Antibody recognition of a sponge kinase-like protein

The starting design was an antibody Fv directed against a putative mitogen-activated protein kinase kinase kinase 7-like protein from Sycon ciliatum, possibly a single domain of it. Every structure and binding outcome described here was computed, not measured.

Target: MTRGVGTLRWKSPESVRGEHYNEKADIYSYGVVLWEIFTRQTPYGHLKRETDVEKAIENGHQLPIPPAMPYDYRHLVEACLRPKAANRPCFSDILHDLEVQQVNA

Starting design: VH: EVQLVESGGGLVQPGGSLRLSCATSGYTFTRADIHWMRQAPGKGLEWVAGIYTLYEVESHNQRFMDRFTISVDKSTSTAYMQMNSLRAEDTAVYYCARVQRLNSETDGVAMDVWGQGTLVTVSS VL: DIQMTQSPSSLSASVGDRVTITCRASQDVSYGLNWYQQKPGKAPKLLIYYASSLYSGVPSRFSGSGSGTDYTLTISSLQPEDFATYYCQQTFYKVWTFGQGTKVEIK

Backbone model:
Amino acid sequence: MTRGVGTLRWKSPESVRGEHYNEKADIYSYGVVLWEIFTRQTPYGHLKRETDVEKAIENGHQLPIPPAMPYDYRHLVEACLRPKAANRPCFSDILHDLEVQQVNA
Amino acid sequence: EVQLVESGGGLVQPGGSLRLSCATSGYTFTRADIHWMRQAPGKGLEWVAGIYTLYEVESHNQRFMDRFTISVDKSTSTAYMQMNSLRAEDTAVYYCARVQRLNSETDGVAMDVWGQGTLVTVSS
Amino acid sequence: DIQMTQSPSSLSASVGDRVTITCRASQDVSYGLNWYQQKPGKAPKLLIYYASSLYSGVPSRFSGSGSGTDYTLTISSLQPEDFATYYCQQTFYKVWTFGQGTKVEIK
């Protein structure tokens, strides 16, 4: 298992706190990647020290969601970035949502 | 046919609580969202809150979020709004509406189907 | 919060008139602008979404236009059933907001 090494800015709050985690931690990291893809910014880029980044994540500091983020995309990102792992969607929910978003009107 | 029916309104004293329900039918509940609006007598429309039903992600008008909470029950295709610490100025007709993206080529979302509303009266 | 200001607040017009209602947002809402019609005692109905898209089943005499902060609803030939209050709504910023409404009365 090599994922997550040296990738603090994409870690879930429970991972940063050293708690036991499951696939919901990967859902969180997926949400950070989606945010990064849209904004083209480094997560917590205004924070230079890793200890400041750790505290922000541990304290549930949310990545800012720009208004221009499309409605369905924004809600997917928000769902993935929920502080409590249990409140995040599973991958099957996300796949279903992506299929629906492609349905012709 | 797509239908939203609000219930749970009524007369309540200041400081009281009410739970509003929005029963939906005629479409797949998780393919569209539920938003709550209100309209005080003789006044315009005000957005209260919305919930992205698939993920249960909430968006709140901060004017109400300390007193009003929203939820859904996917198994019954029903949305709820719990209103606490009610004040006279909360007297209004409360509507739920379905919200979805109406055109795959644009980011436009709109309230395309509304319930008929339920009256909440808060009187001293 | 984004303030939405409609003009006029009310108007009287005759059947067959061209009616124009404007909606000004306090900030650019990037076409995230809807129009609703509400008759007395009834729930609102969607007319126009995304500034200019006509909702299914809405008569073609209704049209929307605009961009940025300035948007317009036009009724090309007013009919008796168009007596109602009209609301604009922005959905671009997180706290969705409505205009104060424009009451259209038939003369």

Binder residues carry the prefix H: (heavy chain) or L: (light chain) and are numbered sequentially along each chain. Residues without a prefix belong to the target.

The Fv sat across a helical surface and an adjoining loop. In CDR-H2, H:Y55 lay against H75, L76, A79, P89, D93 and D97, hydrogen-bonding to D97 and making a backbone hydrogen bond with R82. H:D33, H:H35, H:Y52, H:V109 and L:W96 surrounded Y71. H:D107, L:F92 and L:Y93 met the loop from P67 to P70, while H:R31 rested on V100. Each mutant was made from the best design so far, the incumbent, and compared with it.

1. The changes H:T28→I, H:R31→V and H:D107→N were together predicted to strengthen binding, and this mutant became the incumbent. In CDR-H3, H:N107 kept the aspartate's contact with P70 and added hydrogen bonds to the backbone of M69 and Y71. An amide can donate such bonds as well as accept them, unlike a carboxylate. In CDR-H1, H:V31 still lay on V100, and position 28 remained without a steady partner. Elsewhere, H:R101 gained a salt bridge to D72, H:D33 a hydrogen bond to H75 and H:V99 a contact with Y71, while H:Y52 lost its bond to D72. No single change could be given the credit.

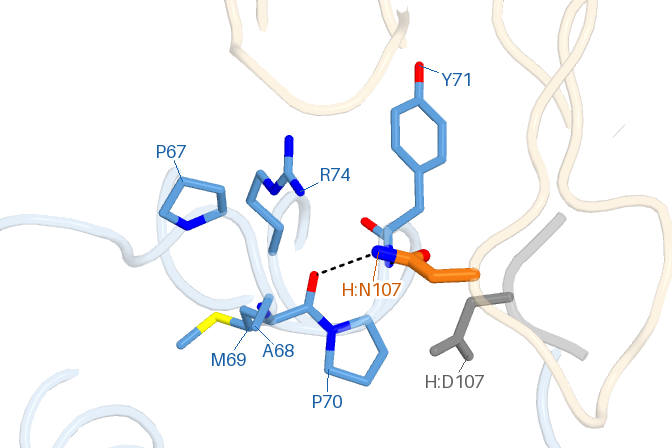
H:D107→N beside target residues P67 to Y71 and R74, with the old side chain in gray, the new one in orange and the target's residues in blue. Throughout, dashed lines are the polar contacts of just the one model drawn; the discussion ignores those that don't recur across predictions.

2. Combining H:V99→P, H:N107→S and L:K94→D was predicted to weaken binding. In CDR-H3, the proline gave up the valine's contact with Y71, and the shorter serine touched A68 instead of bonding to the target's backbone. L:D94 in CDR-L3 formed a new salt bridge with R74, but this apparently could not offset the losses.

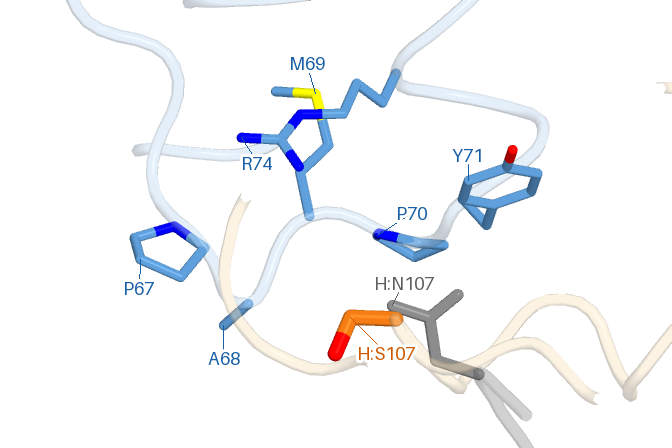
H:N107→S near P67 to Y71 and R74.

3. H:Y55→K was predicted to weaken binding greatly. The mutant could not be placed on the target with confidence. The tyrosine had spanned nonpolar side chains, including L76, A79 and P89, while hydrogen-bonding to D97. A flexible lysine might complement the nearby aspartates, but it probably could not replace that broad ring.

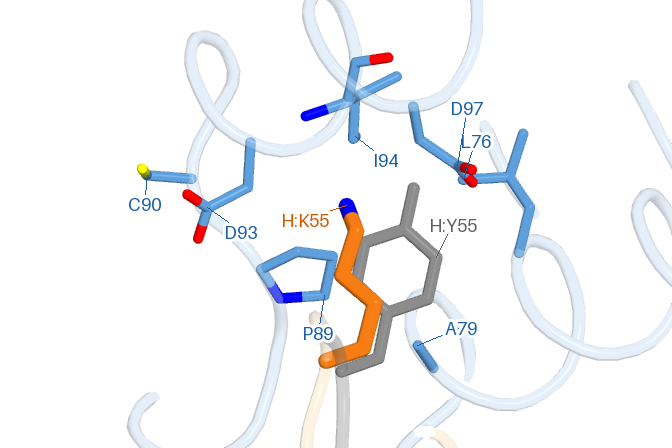
H:Y55→K, laid onto the incumbent's pose, among L76, A79, P89, D93 and D97.

4. With L:F92→W, predicted binding was essentially unchanged, and the incumbent stayed. The larger ring kept the contact with P67 and also reached A68. This CDR-L3 position seemed to have room for extra bulk without rewarding it.

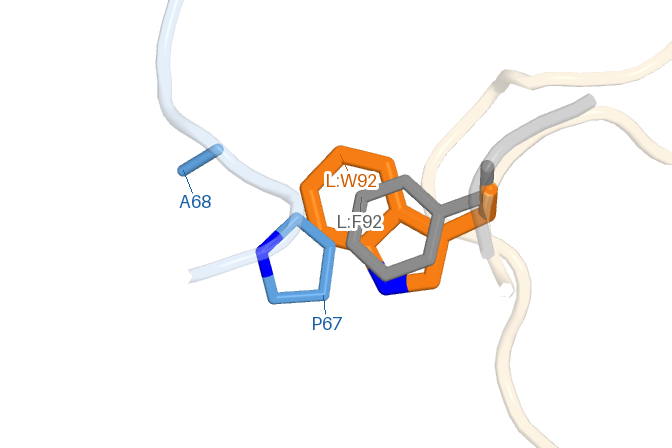
L:F92→W beside P67 and A68.

5. The pair H:L54→I and H:R101→L was predicted to weaken binding. The CDR-H2 leucine had touched both H96 and D97, whereas isoleucine reached only D97. In CDR-H3, H:L101 merely grazed Y71 and D72, and the salt bridge was gone. H:Y52 switched its hydrogen bond from D97 to D72. Losing a positive charge beside an aspartate was a plausible cost, though the two changes were not separated.

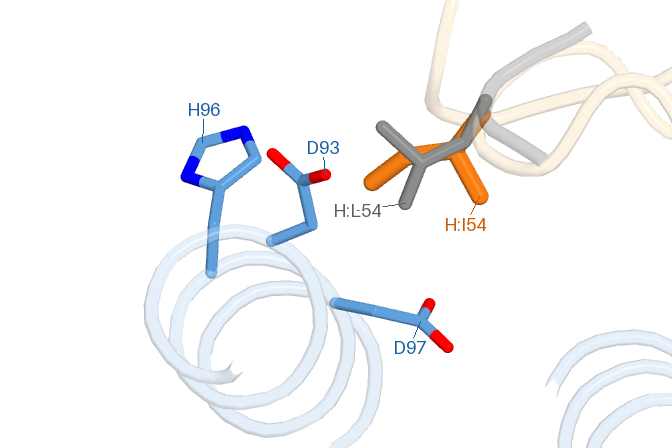
H:L54→I next to D93, H96 and D97.

6. A large predicted weakening followed H:Y55→S with L:K94→P. No reliable bound arrangement emerged. Serine retained a hydroxyl but lacked the tyrosine's reach and surface, while L:K94 had made no steady contact. Given mutant 3, the missing ring was the likelier cause, although proline might also have distorted CDR-L3.

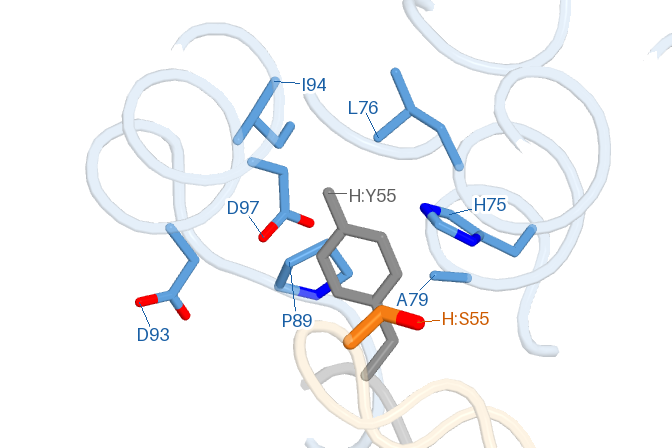
H:Y55→S with H75, L76, A79, P89, D93 and D97.

7. The mutant carrying H:N107→D, L:F92→Y and L:K94→S was predicted to bind more weakly. The restored aspartate still lay on P70 but made neither hydrogen bond to the target's backbone, and H:D33 lost its bond to H75. L:Y92 covered P67 and A68, and position 94 stayed clear of the target. The result was consistent with a preference for the amide at H:107, without isolating it.

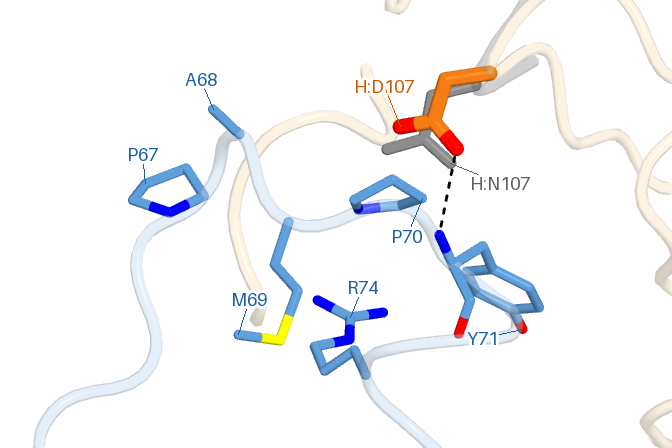
H:N107→D beside P67 to Y71 and R74.

8. L:W96→Y left predicted binding about level and was not kept. The smaller CDR-L3 ring only brushed Y71, which also lost its contact with H:V99, and L:K94 came close to the like-charged R74. Close packing by the tryptophan therefore appeared dispensable.

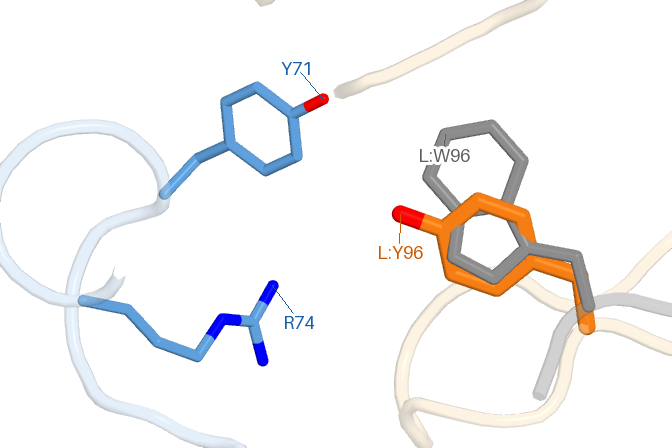
L:W96→Y near Y71 and R74.

9. Together, H:V99→I and H:N107→D were predicted to weaken binding severely. The model gave no dependable placement, so new contacts could not be read. Aspartate again removed the amide that had bonded to M69 and Y71. Since the drop exceeded that of mutant 7, the bulkier isoleucine may have added crowding near Y71.

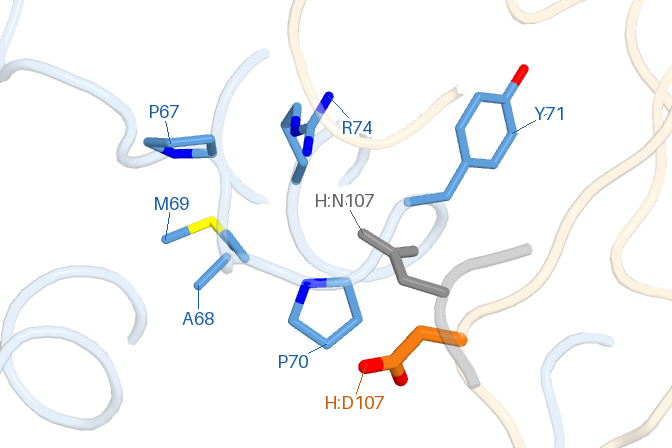
H:N107→D shown with P67 to Y71 and R74.

10. On its own, L:F92→S was predicted to weaken binding. Serine scarcely reached P67, against which the phenylalanine had rested. Aromatic rings stack well on proline, and the tolerance of tryptophan in mutant 4 also suggested that this position needed a broad side chain.

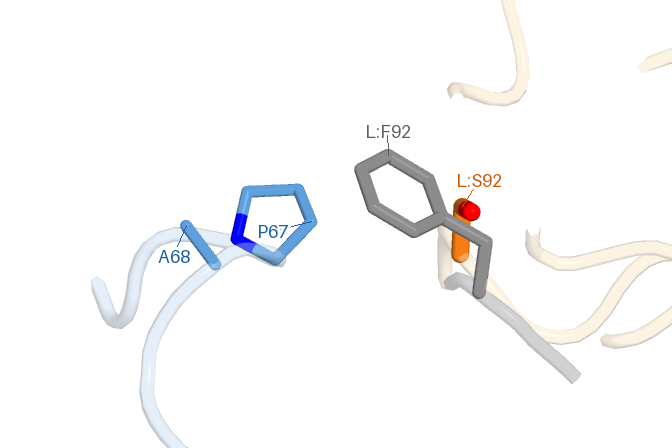
L:F92→S beside P67 and A68.

11. H:D33→Q with H:R101→N was predicted to weaken binding sharply. The complex could no longer be modelled with confidence. The CDR-H1 aspartate had hydrogen-bonded to Y71 and H75, and the arginine had paired with D72. The longer glutamine may have fitted poorly beside Y71, and asparagine could not form the salt bridge, but their shares of the loss were unknown.

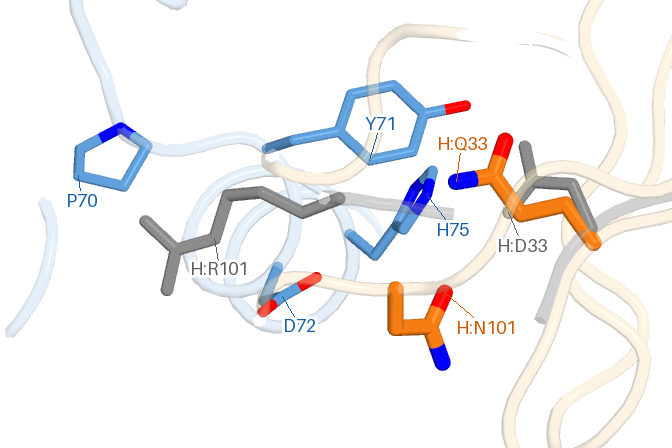
H:D33→Q and H:R101→N, laid onto the incumbent's pose, near P70, Y71, D72 and H75.

12. H:T30→A made no appreciable difference to predicted binding, so the threonine remained. Both side chains made only glancing contact with H96, suggesting that this CDR-H1 position contributed little.

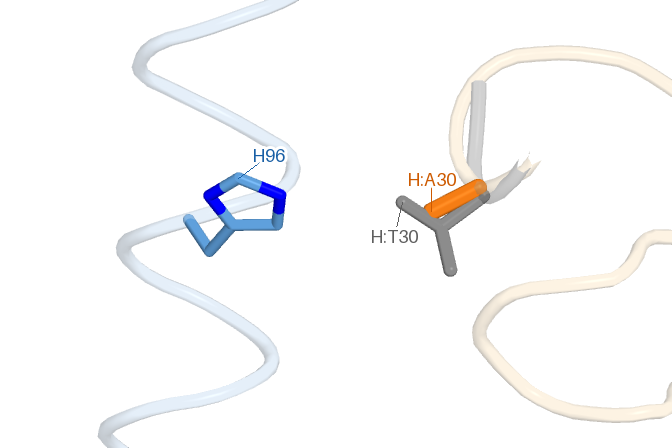
H:T30→A next to H96.

13. The single change H:D33→S was predicted to strengthen binding and gave a new incumbent. Serine kept the hydrogen bond to Y71 but gave up the packing against it and the bond to H75. H:Y52 regained contact with Y71 and H:V57 with H75, while H:N107 lost its bond to M69. This mixed exchange did not clearly explain the gain. A small neutral residue may have let its neighbours settle, or relieved repulsion from an acidic surface.

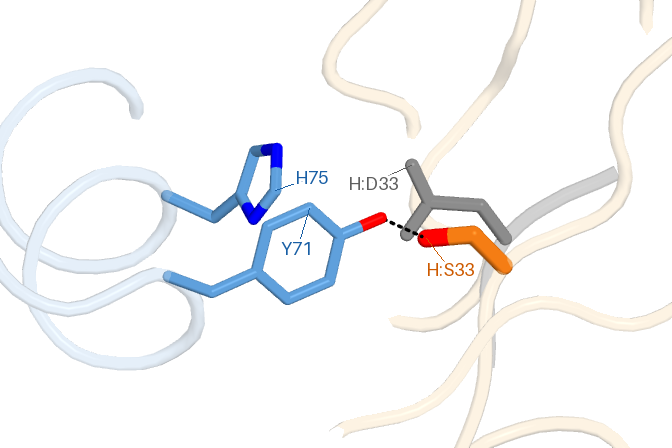
H:D33→S beside Y71 and H75.

14. Pairing H:T53→P with L:W96→Y was predicted to strengthen binding, and both changes were carried forward. Neither threonine nor proline at H:53 made steady contact, and L:Y96 again only brushed Y71. H:Y52 shifted its packing from Y71 to D97, H:V99 left Y71, and H:N107 recovered its bond to M69. The proline may have steadied CDR-H2, since L:W96→Y alone had been neutral, although in an earlier incumbent.

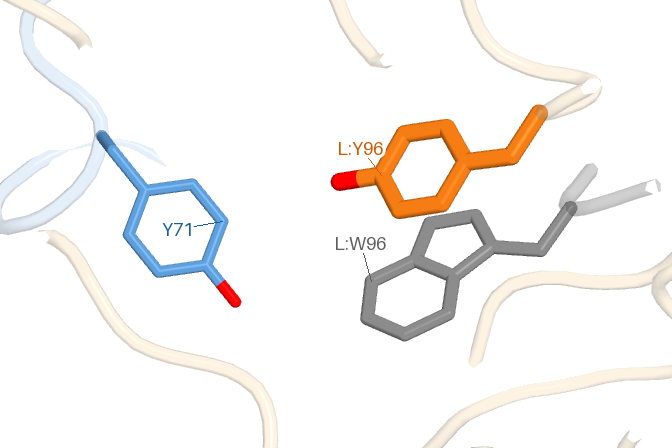
L:W96→Y next to Y71.

15. H:E105→S, H:A110→G and L:F92→Y together left predicted binding much as it was, and none was retained. The two CDR-H3 positions had no steady target contact before or after. L:Y92 lay on P67 as phenylalanine had, and H:V31 picked up a contact with D97. Exchanging one aromatic ring for another again appeared to be tolerated.

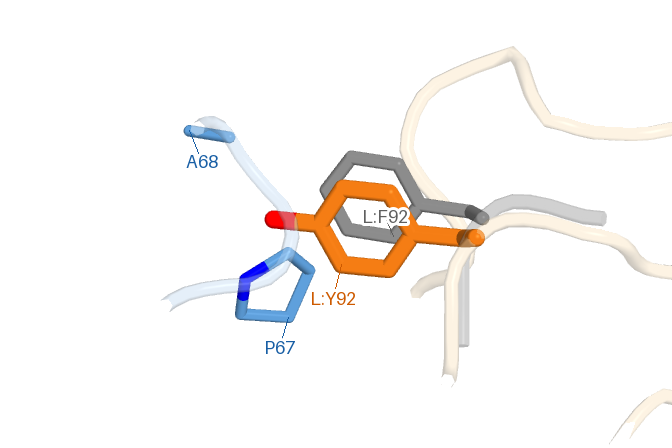
L:F92→Y beside P67 and A68.

The best design overall was mutant 14, carrying H:T28→I, H:R31→V, H:D33→S, H:T53→P, H:D107→N and L:W96→Y. Its interface was modelled with confidence, and it was predicted to bind far more strongly than the starting design.

Final design: VH: EVQLVESGGGLVQPGGSLRLSCATSGYIFTVASIHWMRQAPGKGLEWVAGIYPLYEVESHNQRFMDRFTISVDKSTSTAYMQMNSLRAEDTAVYYCARVQRLNSETNGVAMDVWGQGTLVTVSS VL: DIQMTQSPSSLSASVGDRVTITCRASQDVSYGLNWYQQKPGKAPKLLIYYASSLYSGVPSRFSGSGSGTDYTLTISSLQPEDFATYYCQQTFYKVYTFGQGTKVEIK

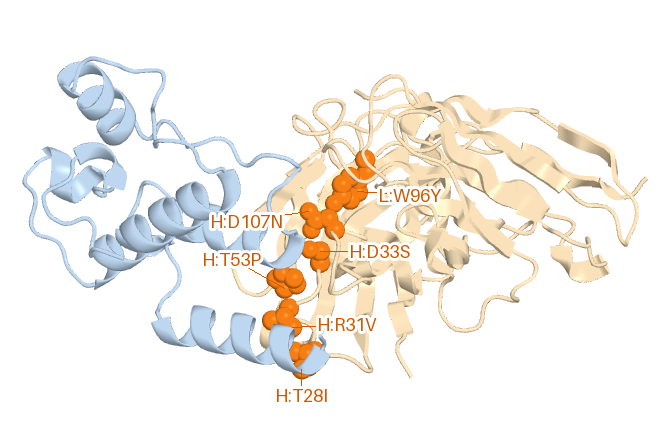
The final complex, with the target in pale blue, the binder in pale orange and the side chains that differ from the start as orange spheres.

Against this target, the predictions favored a tyrosine at H:55, covering H75, L76, A79 and P89 and hydrogen-bonding to D97, supported by H:Y52, H:L54 and H:V57. They also favored a small neutral hydroxyl at H:33 for Y71 and an aromatic ring at L:92 for P67. On evidence from combined changes only, they preferred an amide at H:107 for the backbone of M69 and Y71, an arginine at H:101 for D72, valine at H:99 and proline at H:53. Nonpolar residues at H:28 and H:31 covered V100 in the final model. The clearest things to avoid were losing the ring at H:55 or L:92 and returning to aspartate at H:33. Mutants with glutamine at H:33, or with serine or aspartate at H:107, also fared poorly in the predictions.